# Editing a nanobody against a Saprospira cyclophilin-like fold protein

The target is a cyclophilin-like fold protein from Saprospira.

Target sequence: MQFQLVNERFMLHGRLFDNAWANALSQELPLKQLLVEDYAGCEKIMRRPKKLQSAQALGGHAARAGELCYYAPWGNLCLFYKDFRYADGLLLLGQVHEPAQSWSSIDDIYFDFQLIH

Starting nanobody, numbered sequentially along the chain: QVQLQESGGGLVQPGGSLTLSCAASGYTDDILAMGWFRQAPGKENEGVAAITLDGDFTTYADSVKGRFTISRDNAKDTVYLRMNSLKPEDTAIYYCASTDERSRYMFDPNYWGQGTQVTVSS

Predicted complex (target, then binder):
């Protein structure tokens, strides 16, 4: 599944992988007016008021730059622009195609998160 | 604004068991997770176990999986660390810690207890 993160200034494209958590996210899209915040110079986070529901398969992941993940303990979407250490409860959902340098400066900006095609 | 009080530390023989407890008080409404860290002599502080206060997620360091169990009291702001099959390498000061939404991850705590000594020795 292809997605975009879009507002007046940016249009980012990516794909969701075929796994249970990514499929759960896809059923919640579109998400309008998501606040995208920088965290620790490593990732962008998008807070959600409601945790995703899925069949489970708990585990962890060591994120790489460009990856879209879900942090299950807090229920946040995470878009990494740098590699990150292994974190239990961090789940790989997909990736953004644009190089991290083109969006790593984003902070406190709203986006629509939506499927395309 | 959060106070954390550990108890249950002590001296135990290898193979023994010990249960630590931690009570949170003060402004506890914002706590999302509580957990345990430890610092052995000459080593850096390491995360041992953490639990979300809604109870839907627990995590453990690899070195303690299968031996340690974290749990919480649903009626109290209290967490427990049951430690079984203790080894000399588990000797450390054990710190309770709490995490709120200012932290991105459960092992990035905002408040710390004063620590309780666990010594595993013959």
């Amino acid at each position: 599944m292809q997605f975009q993160l879009v507002n007046e200034r940016f249009m980012l494209h990516g794909r969701l992988f075929d796994n249970a958590w990514a499929n759960a996210l896809s059923q919640e899209l579109p998400l309008k007016q998501l606040l995208v915040e920088d965290y620790a110079g490593c990732e962008k986070i998008m807070r959600r008021p409601k945790k995703l529901q899925s069949a489970q398969a708990l585990g962890g992941h060591a994120a790489r730059a460009g990856e879209l993940c879900y942090y299950a303990p807090w229920g946040n979407l995470c878009l990494f622009y740098k590699d990150f250490r292994y974190a239990d409860g961090l789940l790989l959902l997909g990736q953004v195609h644009e190089p991290a340098q083109s969006w790593s400066s984003i902070d406190d900006i709203y986006f629509d998160f939506q499927l395309i095609h | 604004q959060v106070q954390l009080q550990e108890s249950g530390g002590g001296l135990v023989q290898p193979g023994g068991s010990l249960t630590l407890s931690c009570a949170a008080s003060g402004y506890t409404d914002d706590i999302l997770a509580m957990g345990w860290f430890r610092q052995a002599p000459g080593k850096e502080n390491e995360g041992v176990a953490a639990i979300t206060l809604d109870g839907d997620f627990t995590t453990y360091a690899d070195s303690v999986k299968g031996r340690f169990t974290i749990s919480r009291d649903n009626a109290k702001d209290t967490v427990y660390l049951r430690m079984n099959s203790l080894k000399p390498e588990d000797t450390a000061i054990y710190y309770c810690a709490s995490t709120d939404e200012r932290s991105r991850y459960m092992f990035d705590p905002n408040y710390w207890g004063q620590g309780t000594q666990v010594t595993v020795s013959s």

All structures and binding changes here are computed predictions, not measurements.

Trial 1. Q: Does R102V make the nanobody a weaker binder than the starting design, our first reference? A: Yes, it is predicted to be weaker. Arg102 in the binder's CDR3 only grazes target Tyr39, yet with valine there the nanobody cannot be reliably placed on the target. So faint a contact does not explain the loss.

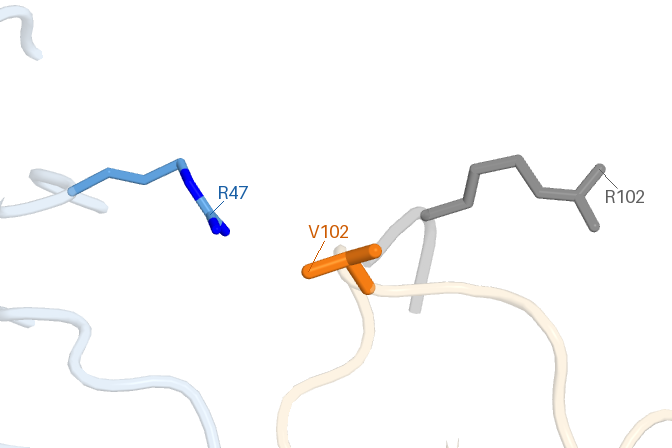
R102V beside target Arg47, with the old side chain in gray, the new one in orange and the target in blue. Dashes in these pictures mark polar contacts in a single prediction; the description keeps to bonds found in a majority of the models.

Trial 2. Q: Does D54Y+M106F weaken or strengthen binding? A: It weakens predicted binding. In the reference, CDR2's Asp54 forms a salt bridge with target Lys51, while CDR3's Met106 rests against target Pro73 and Trp74 and hydrogen-bonds to Tyr71 through its backbone. The variant has no dependable binding mode. The lost charge or either bulky new ring could be responsible.

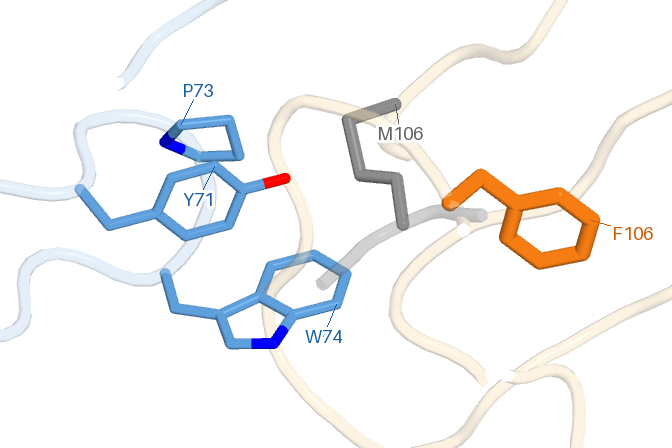
M106F laid onto the earlier design's pose, near target Tyr71, Pro73 and Trp74.

Trial 3. Q: Is binding gained or reduced with L32V+Y105N? A: Reduced, according to the prediction. Leu32 in CDR1 touches target Trp74. Tyr105 in CDR3 hydrogen-bonds to target Glu43 and lies against Tyr71, Phe84 and Ala87. Both replacements are shorter and may leave these largely nonpolar surfaces uncovered, but the variant's placement is too uncertain to tell.

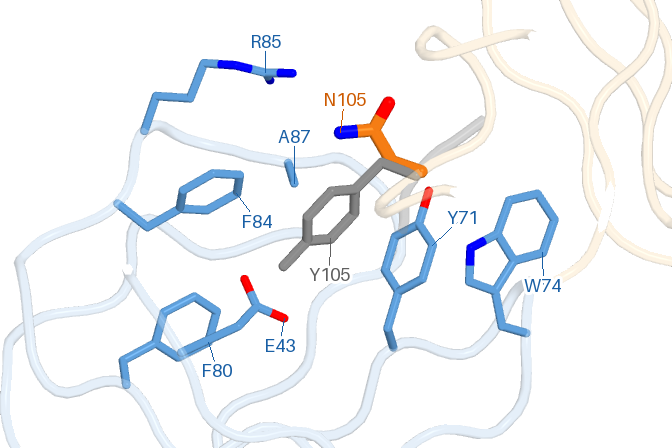
Y105N among target residues including Glu43, Tyr71, Phe84 and Ala87.

Trial 4. Q: Should D54G+T59E bind worse than the reference? A: Yes, it is expected to bind worse, and no convincing complex emerges. Glycine removes the binder carboxylate that pairs with target Lys51. Thr59 in CDR2 hydrogen-bonds to target Asp88, so glutamate would put one acid beside another. Repulsion is plausible, though neither edit is tested alone.

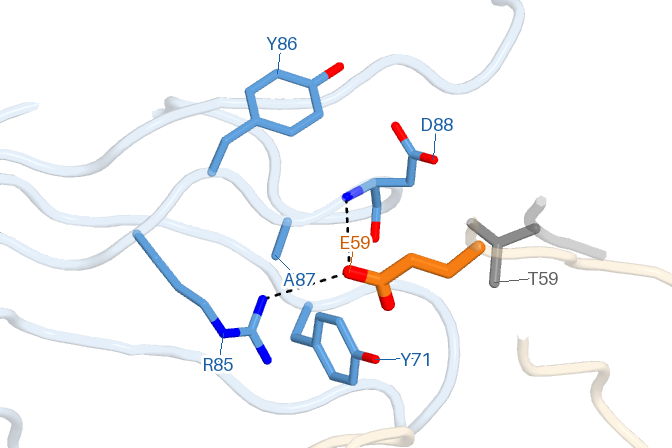
T59E near target Tyr71, Arg85, Tyr86, Ala87 and Asp88.

Trial 5. Q: How should Y105M rank against the reference? A: Level with it in predicted binding. Methionine gives up the hydrogen bond to target Glu43 but keeps the contacts with Tyr71, Phe84 and Ala87, suggesting that covering this patch matters more than having a hydroxyl. Neighbors may also compensate: binder Arg102 gains a backbone hydrogen bond to target Tyr39, and binder Arg104 trades contact with target Ile45 for Phe84. The edit is not kept.

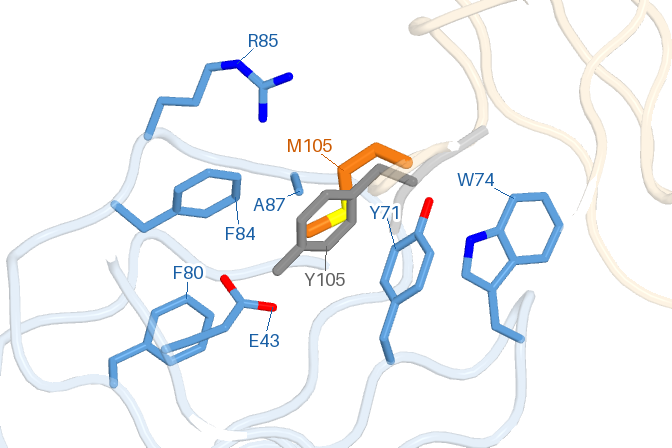
Y105M with nearby target residues, including Glu43, Tyr71, Phe84 and Ala87.

Trial 6. Q: Does D54S+R104K make this a weaker binder? A: Not weaker, just about equivalent in the prediction. Ser54 only brushes target Lys51. In CDR3, Lys104 keeps arginine's contacts with target Tyr39 and Ile45 and its backbone hydrogen bond to Trp74, but loses the Glu43 salt bridge and sits near the target's positive Arg47. Apparently neither salt bridge is indispensable in this combination. The reference stays.

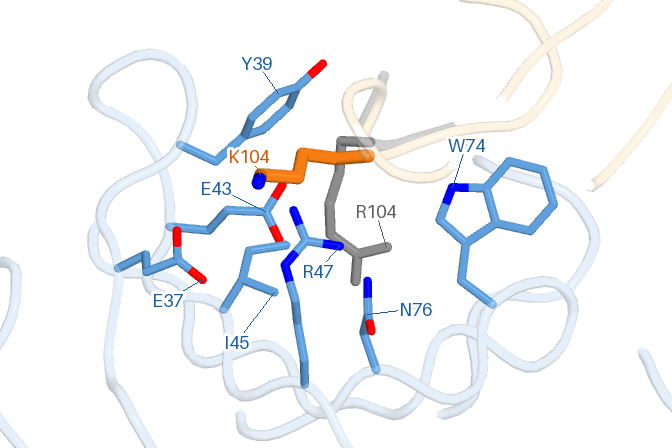
R104K among target residues including Tyr39, Glu43, Ile45, Arg47 and Trp74.

Trial 7. Q: Does T52M+F57R weaken or strengthen binding? A: Modelled binding weakens. Both positions lie in CDR2, where Thr52 touches target Pro73 and Phe57 spreads across target Leu58, Pro73, Asp88 and Gly89. Arginine might seem a good partner for Asp88, but the variant finds no trustworthy fit. Losing the flat nonpolar ring could hurt, as could crowding by the longer methionine.

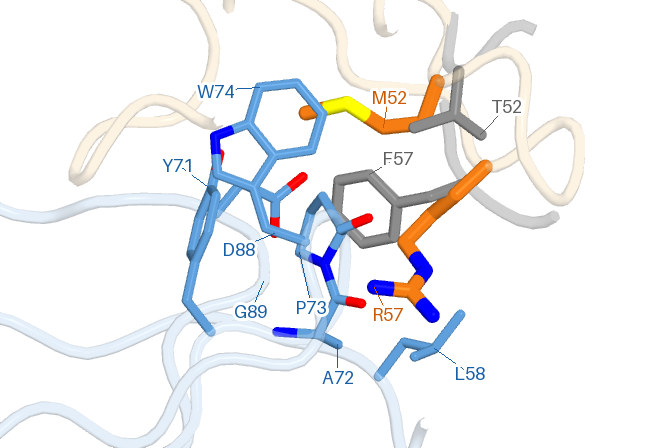
T52M+F57R laid onto the earlier design's pose, near target Leu58, Pro73, Asp88 and Gly89.

Trial 8. Q: Is binding gained or reduced with F57H? A: Predicted binding is reduced, and the nanobody's position becomes uncertain. This single edit isolates binder position 57. Histidine retains a flat ring but is smaller and more polar, so the surface around target Leu58 and Pro73 probably prefers phenylalanine's broad hydrophobic face.

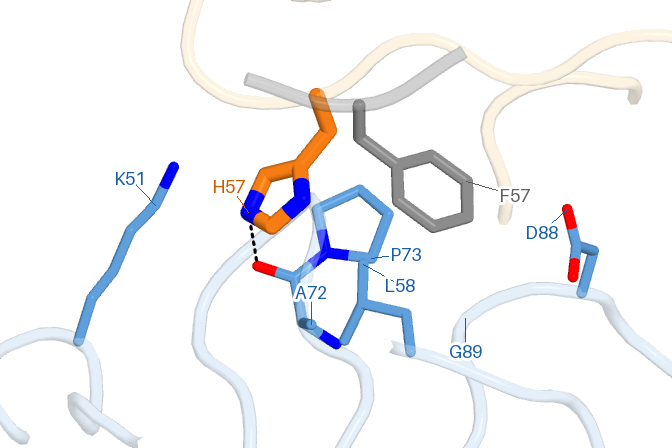
F57H beside target residues including Leu58, Pro73, Asp88 and Gly89.

Trial 9. Q: Should S103P+Y105V bind worse than the reference? A: Yes, it is computed to be worse. Ser103 in CDR3 makes a backbone hydrogen bond to target Trp74, and proline may distort that stretch of backbone. Valine may also be too short to reach target Tyr71, Phe84 and Ala87 as tyrosine does. Without a reliable complex for the variant, both explanations remain open.

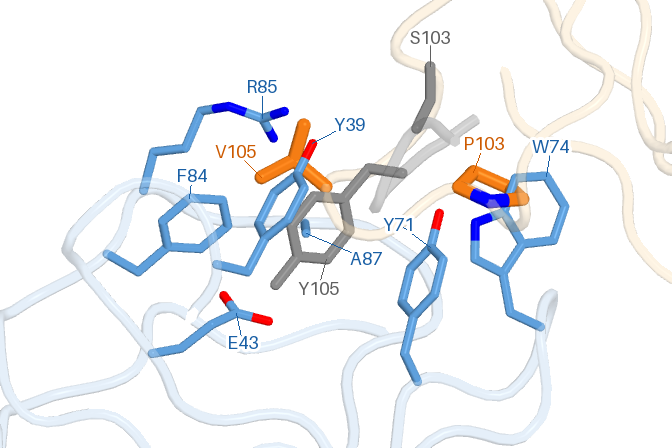
S103P+Y105V laid onto the earlier design's pose, near target Tyr71, Trp74, Phe84 and Ala87.

Trial 10. Q: How should L32I rank against the reference? A: Below it in predicted binding, with no well-defined docking. Isoleucine matches leucine in size and hydrophobicity but branches closer to the backbone. The contact with target Trp74, or the conformation of CDR1, may therefore depend on exact side-chain shape.

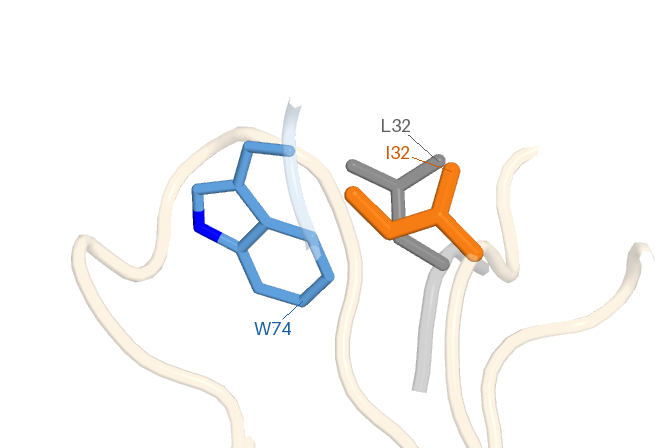
L32I next to target Trp74.

Trial 11. Q: Is Y105G predicted to be the better binder? A: No, it is predicted to be worse, and its placement is unresolved. Glycine removes the side chain that meets target Glu43, Tyr71, Phe84 and Ala87, and may loosen CDR3. Since methionine is tolerated here, the likely requirement is a sizeable, mostly nonpolar side chain.

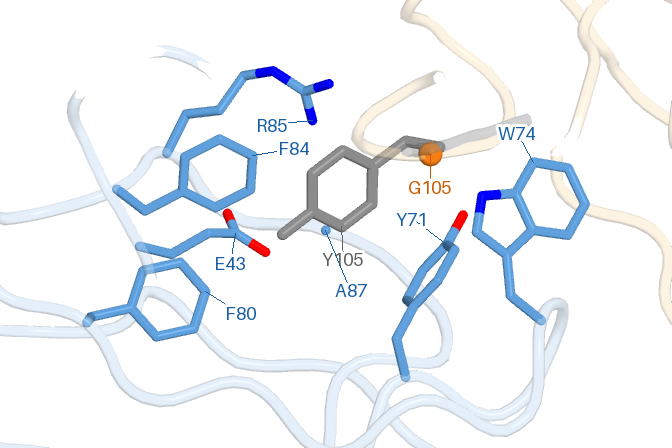
Y105G facing target residues including Glu43, Tyr71, Phe84 and Ala87.

Trial 12. Q: Does R104Y+D108E make this a weaker binder? A: No, it is predicted to be far stronger, and it becomes the reference. Tyr104 gives up arginine's salt bridge with target Glu43, but hydrogen-bonds to Glu37 and lies against Tyr39, Ile45 and Arg47. A neutral ring plausibly suits this mix of charges and nonpolar surface. Further along CDR3, where Asp108 only skims target Tyr39, the longer Glu108 hydrogen-bonds to it and forms a salt bridge with target Arg85. Binder Glu101 also gains a backbone hydrogen bond to target Arg47, and binder Tyr105 now touches Tyr39. The credit belongs to the two edits jointly.

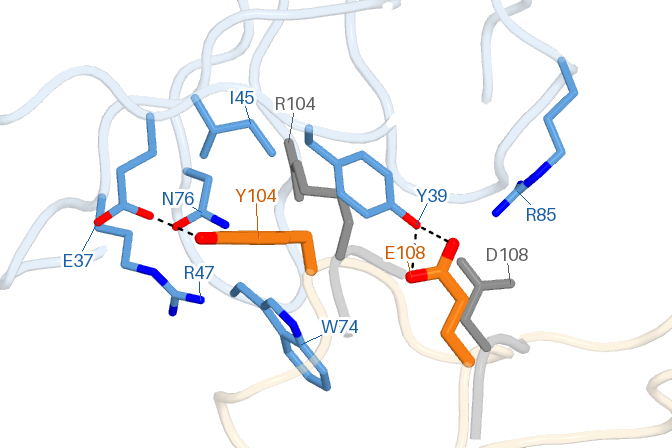
R104Y+D108E with target residues including Glu37, Tyr39, Ile45, Arg47 and Arg85.

Trial 13. Q: Does T52Y weaken or strengthen binding? A: It greatly weakens predicted binding. In the new reference, the binder's small Thr52 sits against target Pro73 and Trp74. With tyrosine, no credible arrangement of the two proteins emerges, possibly because there is too little room for a large ring.

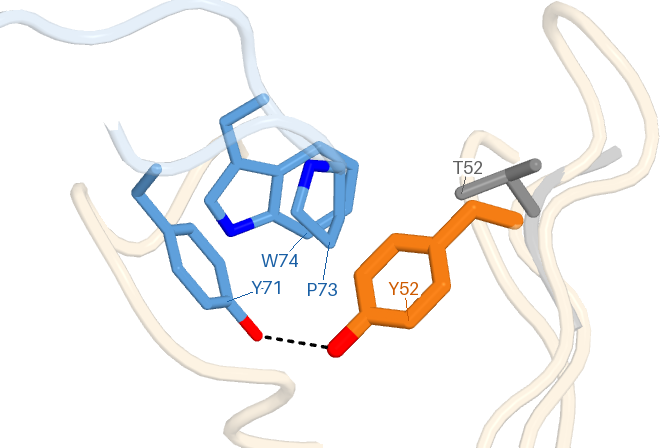
T52Y beside target Tyr71, Pro73 and Trp74.

Trial 14. Q: Is binding gained or reduced with D54T? A: Sharply reduced in the prediction. The salt bridge with target Lys51 dwindles to a glancing contact. CDR3 changes too: Glu101 loses its backbone bond to target Arg47, Tyr104 loses its bond to target Glu37, and binder Arg102 comes close to the like-charged Arg47. Because Ser54 is tolerated alongside Lys104 in trial 6, the penalty may reflect these wider changes as well as the missing charge.

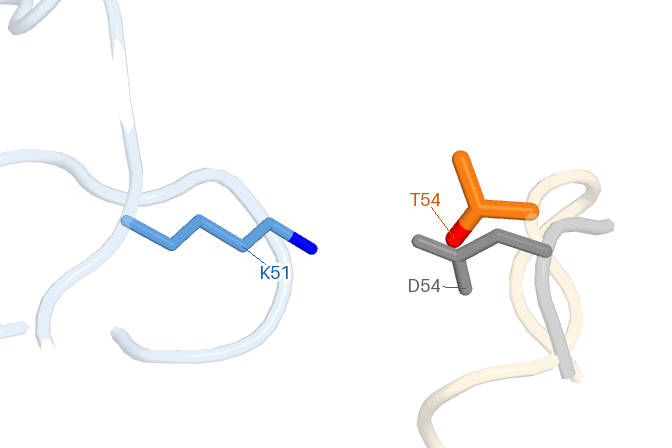
D54T next to target Lys51.

Trial 15. Q: Should E101R bind worse than the reference? A: No, it is expected to bind better, and the edit is carried forward. This CDR3 residue hydrogen-bonds to target Arg47 through the backbone both before and after, and such a bond can survive a reversal of side-chain charge. The contacts do not explain the gain.

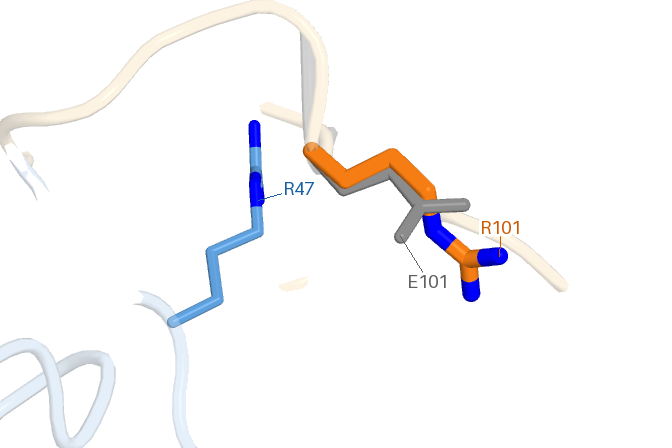
E101R beside target Arg47.

Trial 16. Q: How should Y104H rank against the reference? A: Below it in computed binding. Histidine keeps contact with target Tyr39 and Ile45 and adds Tyr71, Trp74, Asn76 and Cys78. It also hydrogen-bonds to target Glu43 and Asn76, with backbone bonds to Tyr39 and Trp74. However, it loses tyrosine's bond to target Glu37 and contact with Arg47, which appear to be worth more than the additions. Tyr104 stays.

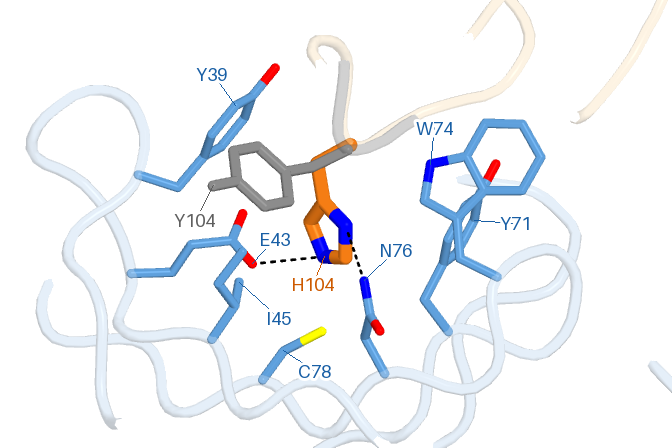
Y104H among target Tyr39, Glu43, Ile45, Tyr71, Trp74, Asn76 and Cys78.

Trial 17. Q: Is M106I predicted to be the better binder? A: Yes, it is predicted to be better, and the edit joins the reference. Ile106 keeps the backbone hydrogen bond to target Tyr71 and the contact with Trp74, while letting go of Pro73. No new contact accounts for the gain, though a branched side chain may have less flexibility to lose on binding than methionine.

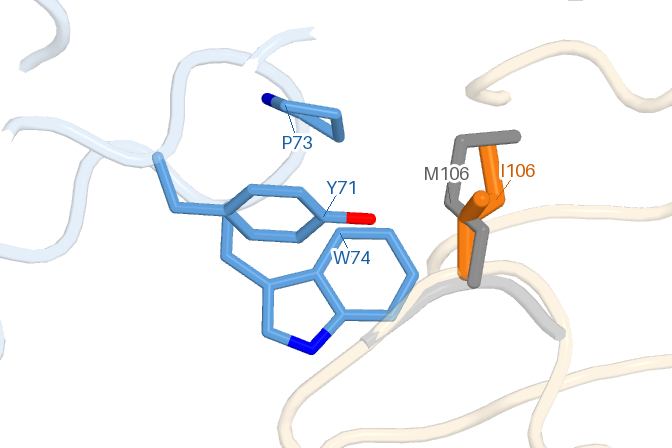
M106I near target Tyr71, Pro73 and Trp74.

Trial 18. Q: Does S103L+Y104F make this a weaker binder? A: Yes, it is predicted to be much weaker, and the complex is no longer well defined. Phenylalanine lacks the hydroxyl that Tyr104 offers target Glu37, while leucine adds bulk where the binder's backbone bonds to target Trp74. The result fits a role for that hydroxyl, but either edit could cause the drop.

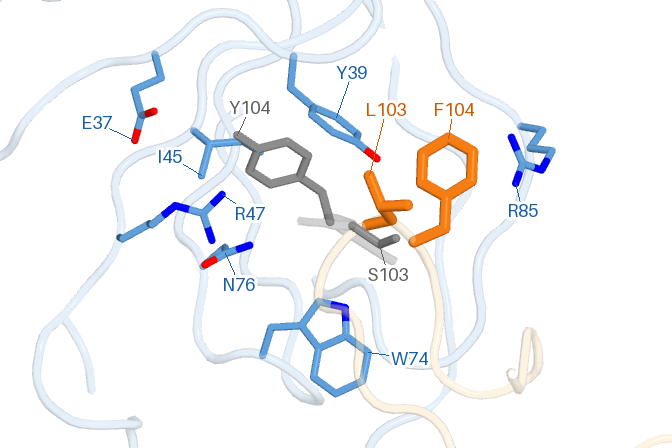
S103L+Y104F with target residues including Glu37, Tyr39, Ile45, Arg47 and Trp74.

The best design overall carries E101R+R104Y+M106I+D108E, all in CDR3. It has a confidently modelled interface and is predicted to bind far better than the starting nanobody.

Final sequence: QVQLQESGGGLVQPGGSLTLSCAASGYTDDILAMGWFRQAPGKENEGVAAITLDGDFTTYADSVKGRFTISRDNAKDTVYLRMNSLKPEDTAIYYCASTDRRSYYIFEPNYWGQGTQVTVSS

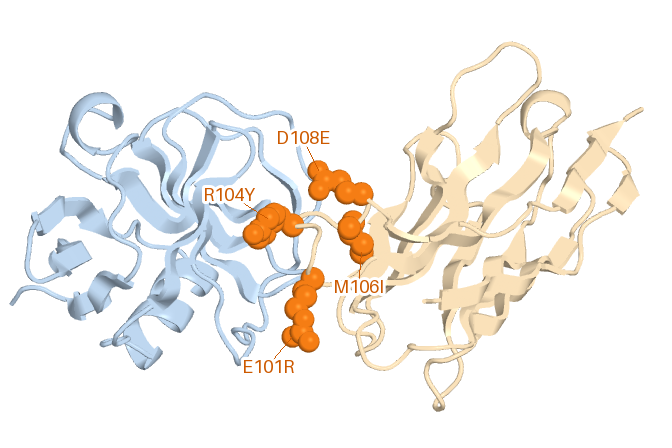
The whole final complex, with the target in pale blue, the binder in pale orange and the side chains changed by E101R+R104Y+M106I+D108E as orange spheres.

So what does this target want from a binder? In CDR3, the predictions favor tyrosine at 104, reaching target Glu37 and lying along Tyr39, Ile45 and Arg47, together with glutamate at 108 to engage target Tyr39 and Arg85. Binder position 105 calls for a large, mostly nonpolar side chain, such as tyrosine or methionine, over target Tyr71, Phe84 and Ala87. Isoleucine at 106, against target Trp74, and arginine at 101 are each preferred for reasons the contacts leave open.

In the other loops, the predictions favor keeping Leu32 against target Trp74, a compact Thr52 beside target Pro73, and hydrophobic Phe57 across target Leu58 and Pro73. Asp54 is the safest partner for target Lys51. Binder Thr59 and Ser103 are also sensible to keep for their hydrogen bonds, although they are only ever edited in pairs.

The changes to avoid, on these predictions, are a bulky ring at binder position 52, histidine at 57 or 104, glycine at 105, threonine at 54, valine at 102 and even isoleucine at 32. Shape and well-placed polar groups seem to count for more than simply adding contacts.